Minibinder variants against a tetrapod MI domain-containing protein

Target sequence: MNLLLQEFMLSGQVEEAEHCLRDLEVPHFHHELVYEAVVMVLEGSAEGRVQMAVKLLKALWESGLITLDQMNRGFQRVYEELPDLSIDVPLAHVVLEKLVDLCYLEGVITQQLRDQCPGR

Starting binder, 91 residues: SPSERAERMRLLERVAPGNPMARFLLQMIEAVLAGDPEERARAVGLSPEEIPARVARIRARRAKRVDHLLNLFDDFLRANPEELREVLRRQ

Modelled complex:
């Protein structure tokens, strides 16, 4: 099952969905999708999932499918739910800090959002 | 409700073969449901008395996330009514 997430994030599914994402006029859709993708990484156990998620999020940002504002809103929602998630996934905060640091280094999120990560 | 969630899942499964966004959402739901909640709870190292409560929390969180992804699917269909009309025509 963790391999399914990896196949999805590295497959051509994003390219096939491009028109759906680019033209979709649902105000909350894109940042809620970012939220679900990040939570999926935190709950997973596959090695390298953080690096793969950074590649995916960077590709979505560089292609214009997801804006920095939508990235920030998605991560902010993850921050709000992290205490509840950490009860079920004890190392979620560690994985999130790594993901946030790498996303910041790649320009996918702002420094302000990085600094807001719980545990900083 | 469980029966409402099942009906929404069946609709998503019917739309997914012909729609990349629906396939994407279905794959995310399948990933959310991956893994045995009891095995996950035991891996945390809790006492036997704490396991049932942790399993219940894991199940509740999974249900909430599935409902959230299904709500995104509903929003997608509302924005793309031709997809819904096509599925209903096939019934």
């Amino acid at each position: 099952m963790n391999l399914l997430l990896q196949e999805f994030m590295l497959s051509g599914q994003v390219e096939e969905a491009e028109h759906c994402l680019r033209d979709l006029e649902v105000p909350h859709f894109h940042h809620e999708l970012v939220y679900e993708a990040v939570v999926m990484v935190l709950e997973g156990s596959a090695e390298g999932r953080v690096q793969m998620a950074v590649k995916l999020l960077k590709a979505l940002w560089e292609s214009g499918l997801i804006t920095l504002d939508q990235m920030n809103r998605g991560f902010q929602r993850v921050y709000e739910e992290l205490p509840d998630l950490s009860i079920d996934v004890p190392l979620a905060h560690v994985v999130l800090e790594k993901l946030v640091d790498l996303c910041y280094l790649e320009g996918v999120i702002t420094q302000q959002l990085r600094d807001q990560c719980p545990g900083r | 409700s469980p029966s409402e969630r099942a009906e929404r899942m069946r609709l998503l499964e019917r739309v997914a073969p012909g729609n990349p966004m629906a396939r994407f959402l279905l794959q995310m739901i399948e990933a959310v449901l991956a893994g045995d909640p009891e095995e996950r709870a035991r891996a945390v190292g809790l006492s036997p008395e704490e396991i049932p409560a942790r399993v219940a929390r894991i199940r509740a969180r999974r249900a909430k996330r599935v409902d959230h992804l299904l709500n995104l699917f509903d929003d997608f269909l509302r924005a793309n009514p031709e997809e819904l009309r096509e599925v209903l025509r096939r019934q």

The target site is mostly helical, with a hydrophobic surface around Cys20, Phe29, Leu33 and Met40 bordered by acidic residues, including Glu16, Glu36 and Asp88. The binder meets it mainly through helices 2 and 4. All structures and outcomes here are model predictions that no measurement has verified. Each variant swaps binder residues in the baseline, the best design so far, and is compared with it.

The variant p.Arg40Leu replaces a helix 3 arginine that only grazes target Glu43. It is predicted to be neutral, and the baseline stands. Leu40 finds no lasting contact, and the arginine probably had little to lose.

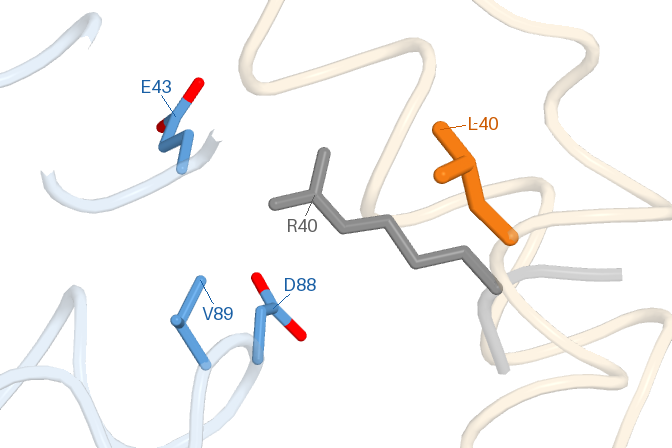
Binder swap p.Arg40Leu, with the old side chain gray, the new one orange, and target Glu43, Asp88 and Val89 blue. Only one of the repeated predictions is pictured each time, with dashes for its possible hydrogen bonds; only those that persist from model to model count as bonds in the text.

In helix 4, p.Leu72Met changes a leucine resting on target Phe29 and Glu32. The swap is predicted to strengthen binding and joins the baseline. Met72 keeps both partners and adds target Leu33, probably because its longer, flexible chain reaches further across the hydrophobic surface.

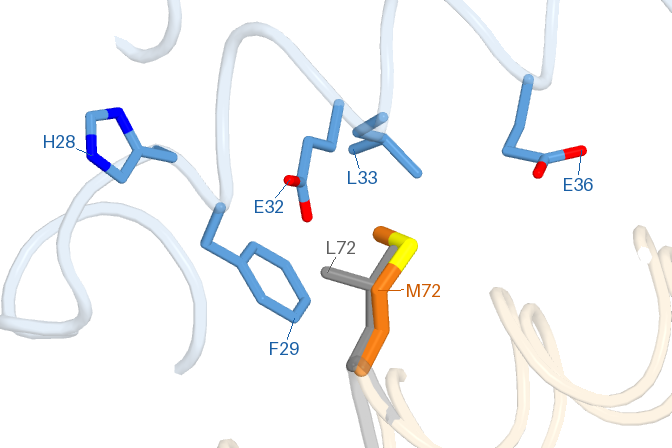
Swap p.Leu72Met beside target Phe29, Glu32 and Leu33.

One turn away, p.His68Tyr replaces a histidine that lies against target Glu32, Tyr35 and Glu36 and hydrogen-bonds to Glu36. This is predicted to be very damaging. The model cannot place the binder reliably, so the cause is uncertain, though the larger ring may not fit.

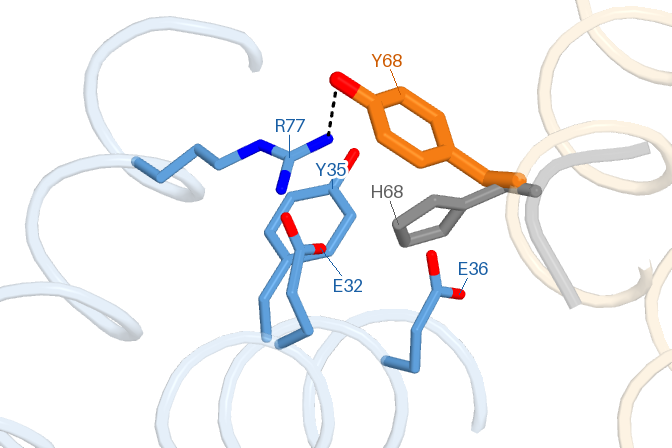
Swap p.His68Tyr with target Glu32, Tyr35, Glu36 and Arg77.

The variant p.Met28Leu/p.Arg54Val/p.Met72Ile alters binder Met28, on target Glu36 and Met40; Arg54, bonded to target Ile87's backbone and Asp88; and Met72, on target Phe29, Glu32 and Leu33. It is predicted to weaken binding greatly. Leu28 loses target Glu36, Val54 loses both polar bonds, and Ile72 trades target Leu33 for His28. Shorter reach and lost charge may both matter.

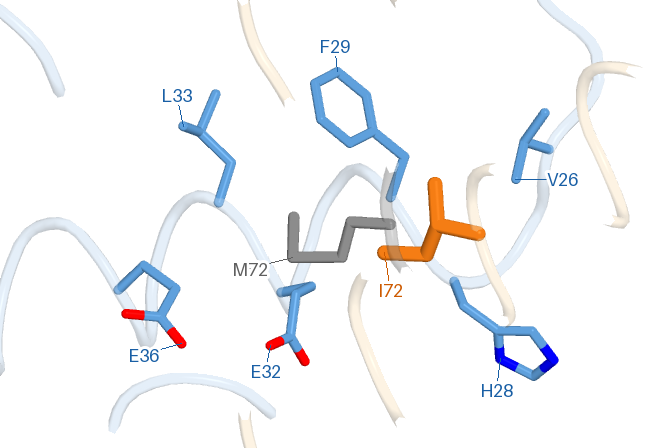
Swap p.Met72Ile near target His28, Phe29, Glu32 and Leu33.

With p.His68Tyr/p.Asp75Glu, the histidine bonded to target Glu36 changes alongside a helix 4 aspartate touching target Val26. The pair is predicted to be severely damaging. No dependable binding arrangement emerges, and Tyr68, harmful alone, could account for that.

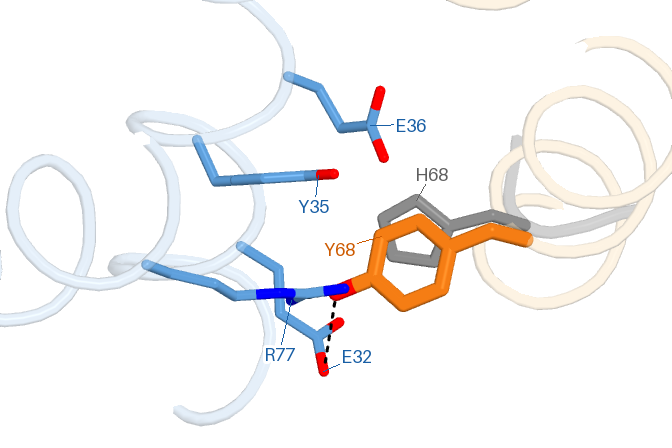
The p.His68Tyr swap of this pair, facing target Glu32, Tyr35 and Glu36.

In p.Arg23Met/p.Arg61Lys/p.His68Tyr, the same histidine changes with binder Arg23, salt-bridged to target Glu16, and Arg61, bridged to target Asp84 and Asp88. Predicted binding is far weaker. The binder's placement is again unresolved, and with Tyr68 present the other swaps cannot be judged.

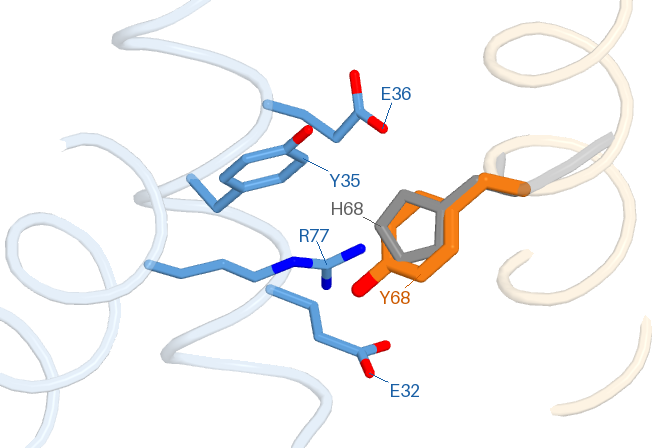
Swap p.His68Tyr overlaid on the earlier pose, with target Glu32, Tyr35 and Glu36.

The variant p.His68Asn puts a smaller polar residue where histidine meets target Glu32, Tyr35 and Glu36. It is predicted to weaken binding sharply. Asn68 hydrogen-bonds to both glutamates but loses the ring's packing, suggesting that those bonds are insufficient in this baseline.

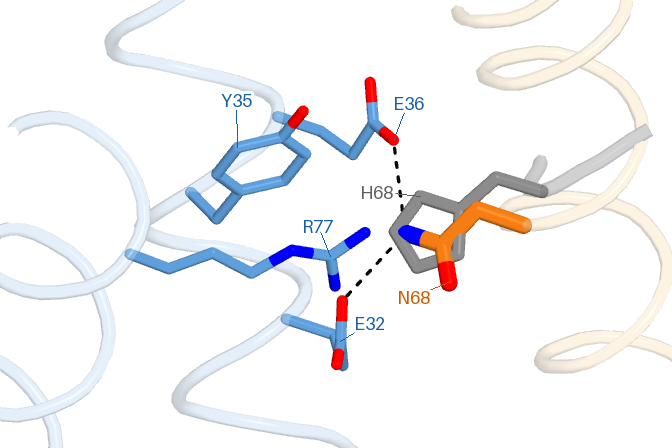
Swap p.His68Asn among target Glu32, Tyr35 and Glu36.

The swaps p.Arg23Trp/p.Arg40Thr/p.Met72Tyr affect, respectively, the salt bridge to target Glu16, a hydrogen bond to target Glu43's backbone, and the packing around target Phe29. Together they are predicted to be highly damaging. The modelled complex is too uncertain to supply contacts, although crowding by either aromatic ring is possible.

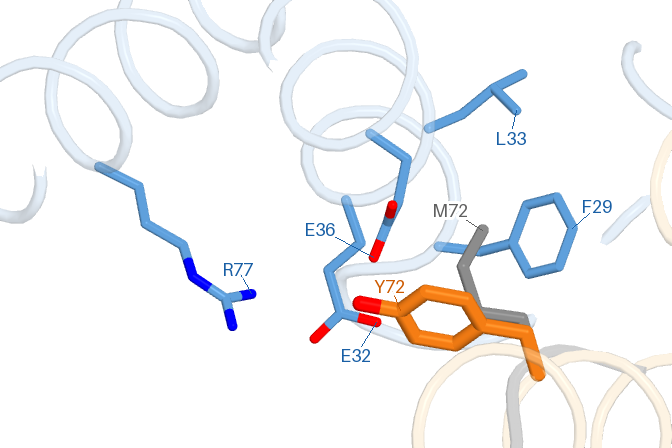
Swap p.Met72Tyr overlaid on the earlier pose, with target Phe29, Glu32 and Leu33.

The variant p.Gln27Lys/p.Arg40Gln/p.Phe76Tyr changes binder Gln27 in helix 2, on target Leu4; Arg40, bonded to target Glu43's backbone; and Phe76 in helix 4, on target Cys20 and Leu24. It is predicted to be advantageous and becomes the baseline. Lys27 forms a salt bridge with target Glu7 and touches Phe8 and Gln13, Gln40 makes only glancing contact, and Tyr76 keeps the old partners. The new charge pair may help, but its effect is not isolated.

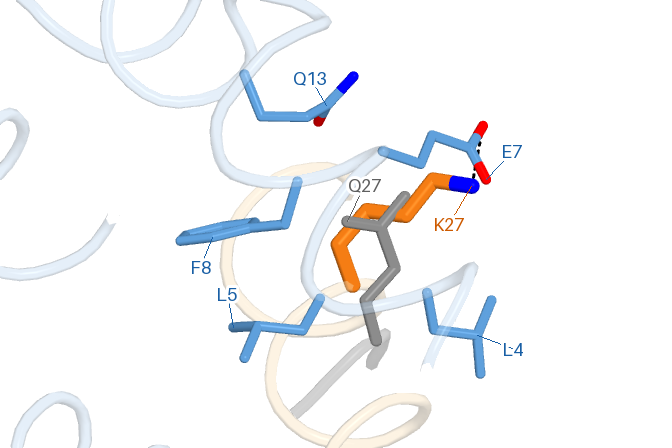
Swap p.Gln27Lys with target Leu4, Glu7, Phe8 and Gln13.

In p.Lys27Leu/p.Pro52Ala, the lysine paired with target Glu7 changes along with a helix 4 proline that has no regular partner. The result is predicted to be strongly damaging. Leu27 touches only target Leu4, and binder Arg54 loses its bridge to target Asp88. Lost charge pairing could explain this, as could a backbone altered by removing proline.

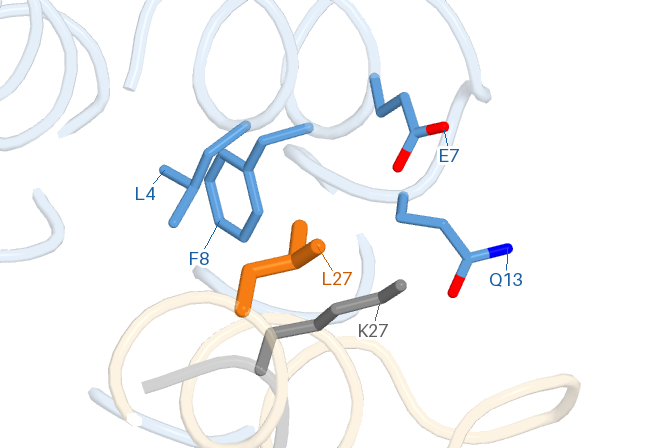
Swap p.Lys27Leu near target Leu4, Glu7, Phe8 and Gln13.

The swap p.Val32Ser replaces a helix 2 valine with no persistent target contact. It is predicted to weaken binding substantially. Ser32 also lacks a partner, and binder Arg57 loses a hydrogen bond to target Asp84's backbone. These contacts hardly explain so large an effect.

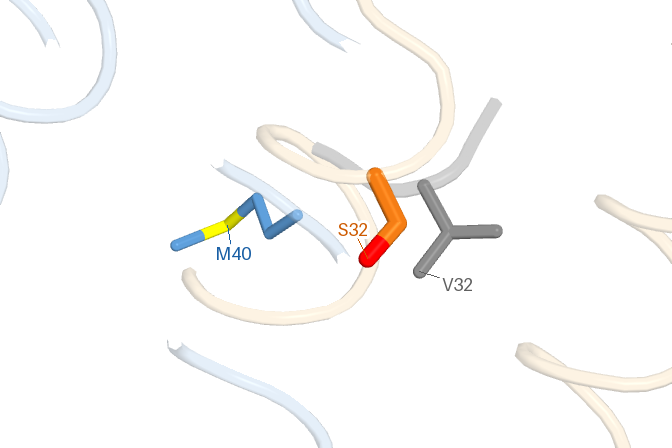
Swap p.Val32Ser and target Met40.

The variant p.Val32Ser/p.Leu46Asp combines that swap with one in a binder loop, where the leucine likewise has no regular target contact. The pair is predicted to strengthen binding, and both swaps carry forward. Ser32 brushes target Met40, Asp46 has no partner, and binder Phe24 and Met28 gain target Leu56 and Ala37, respectively. Since Ser32 alone is harmful, Asp46 makes the difference here, perhaps by indirectly adjusting how helix 2 sits.

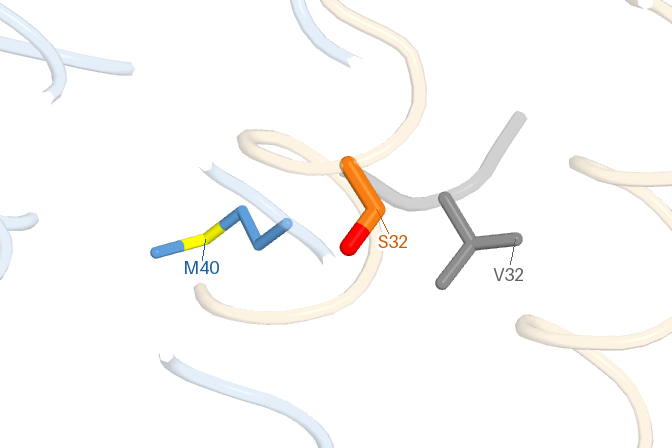
The p.Val32Ser swap of this pair, with target Met40.

In p.Lys27Arg/p.Asp36Glu/p.Val44Gly, the outgoing lysine now touches only target Gln13, the loop aspartate skims target Ser45, and the helix 3 valine rests on target Pro90. Much weaker binding is predicted. Arg27 adds target Phe8, but Glu36 has no partner and Gly44 scarcely reaches the proline. Glycine may cost both packing and helix stability, though the swaps cannot be separated.

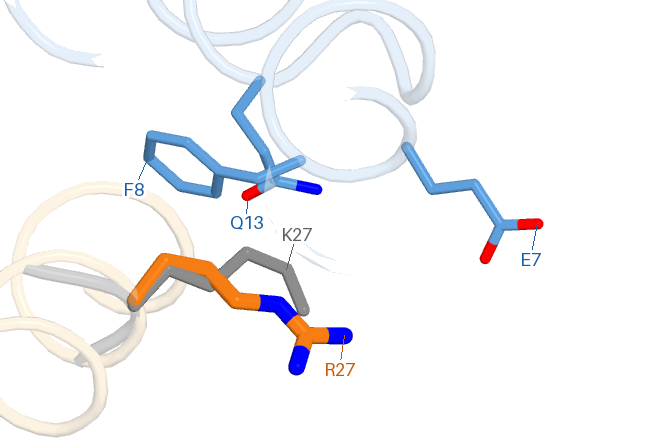
Swap p.Lys27Arg beside target Glu7, Phe8 and Gln13.

The variant p.Lys27Trp/p.Ile51Val/p.His68Asn replaces the lysine on target Gln13, a helix 4 isoleucine outside the interface, and the histidine bonded to target Glu32 and Glu36. It is predicted to be advantageous, and all three swaps enter the baseline. Trp27 hydrogen-bonds to target Gln6 and spreads over Leu10, Gln13, Met52 and Leu56. Val51 has no partner, while Asn68 retains target Glu36. Tryptophan's broad ring and hydrogen-bond donor suit this mixed surface and may offset Asn68's earlier cost, although no single swap proves it.

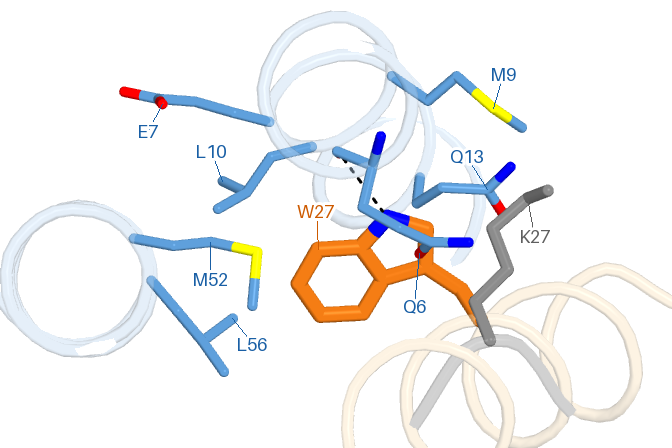
Swap p.Lys27Trp among target Gln6, Leu10, Gln13, Met52 and Leu56.

In helix 2, p.Arg23Phe/p.Phe24Ile changes the arginine paired with target Glu16 and the ring lying on target Gln13, Ala17, Leu33 and Leu56. This is predicted to weaken binding. Phe23 meets target Met9, Leu10 and Gln13, and Ile24 meets target Val14 and Leu56. The new packing apparently fails to replace the salt bridge and the original ring's fit.

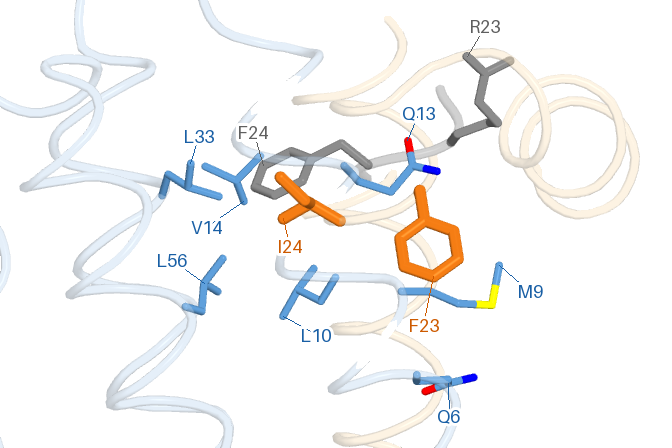
Swaps p.Arg23Phe/p.Phe24Ile with target Met9, Leu10, Gln13, Val14 and Leu56.

The swaps p.Arg23Gln/p.Arg61His replace arginines bridged to target Glu16 and to target Glu43 and Asp88, respectively. They are predicted to be very damaging. Gln23 has no lasting partner, His61 only grazes target Asp88, and the binder shifts. These charge pairs probably help hold it in position.

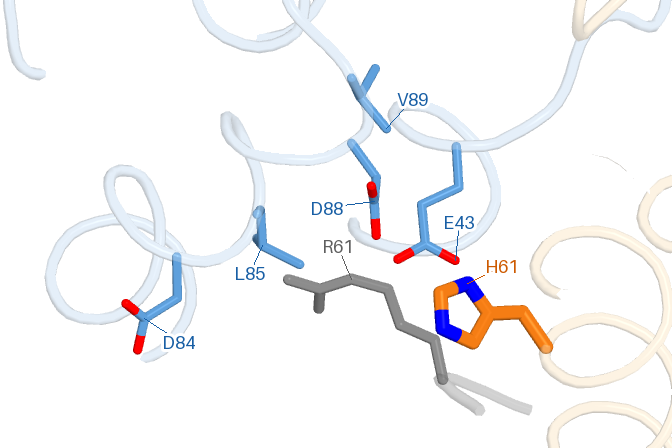
Swap p.Arg61His near target Glu43, Asp84, Leu85 and Asp88.

With p.Trp27Arg/p.Met72Leu, the binder exchanges the ring spanning target Gln6, Leu10 and Leu56, and the methionine on target Phe29, Glu32 and Leu33. Binding is predicted to weaken markedly. Arg27 touches only target Met9 and Gln13, and Leu72 loses target Glu32. Both may contribute, since arginine covers hydrophobic surface poorly and leucine has already fared worse than methionine here.

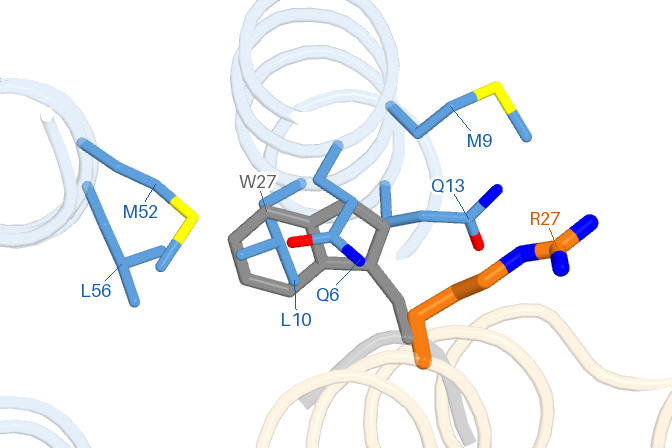
Swap p.Trp27Arg with target Gln6, Met9, Leu10, Gln13 and Leu56.

The variant p.Met21Ile/p.Arg23Asn/p.Trp27Tyr changes a helix 2 methionine on target Cys20, Leu21 and Phe29, the arginine paired with target Glu16, and the tryptophan bonded to target Gln6. It is predicted to be damaging. The binder shifts, putting Ile21 on target Phe29 and Leu60 and Tyr27 on target Met40, Met52 and Leu56, with Asn23 hardly engaged. This packing seems not to compensate for the lost polar bonds.

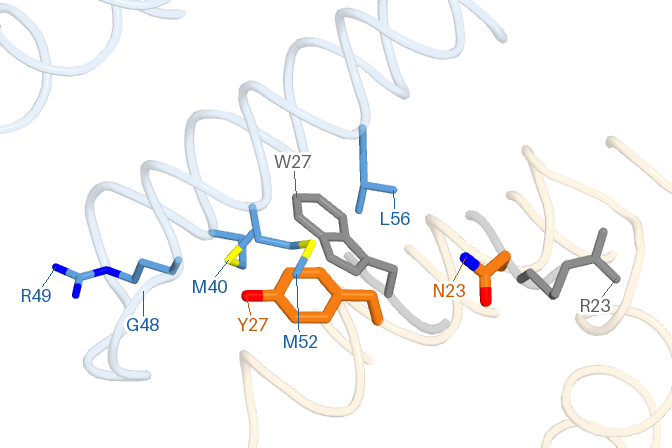
Swaps p.Arg23Asn/p.Trp27Tyr with target Met40, Met52 and Leu56, the old binder overlaid on the new pose.

The best design overall carries p.Gln27Trp/p.Val32Ser/p.Arg40Gln/p.Leu46Asp/p.Ile51Val/p.His68Asn/p.Leu72Met/p.Phe76Tyr and is predicted to bind far better than the starting binder.

Its sequence: SPSERAERMRLLERVAPGNPMARFLLWMIEASLAGDPEEQARAVGDSPEEVPARVARIRARRAKRVDNLLNMFDDYLRANPEELREVLRRQ

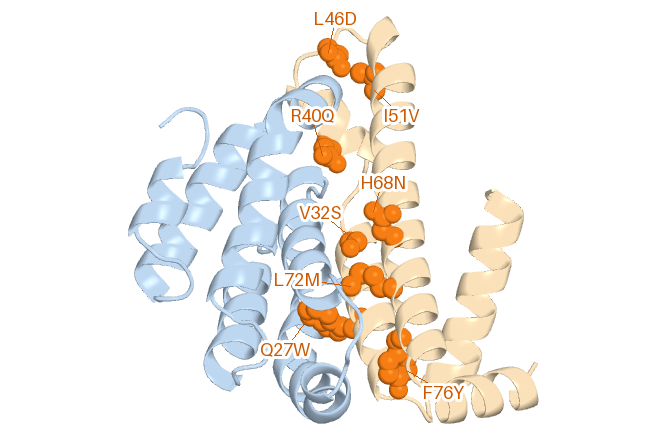
The final complex, with the target pale blue, the binder pale orange, and side chains that differ from the start as orange spheres.

The predictions favor a binder that covers the target's hydrophobic surface with large or flexible side chains: Met21, Phe24, Trp27 and Met28 on helix 2, and Met72 on helix 4. Of these, only Met72 is supported by a single swap. They also favor arginines at binder positions 23, 57, 61 and 65 facing the target's acidic border, with Arg54 bonding to its backbone. Binder position 68 appears to need a compact hydrogen-bond donor for target Glu36.

Context matters: binder Asn68 succeeds only alongside Trp27 and Val51, and Ser32 only with Asp46. The predictions argue against tyrosine at binder position 68, and against combinations that remove the salt bridges to target Glu16 and Asp88 or shrink the main hydrophobic side chains.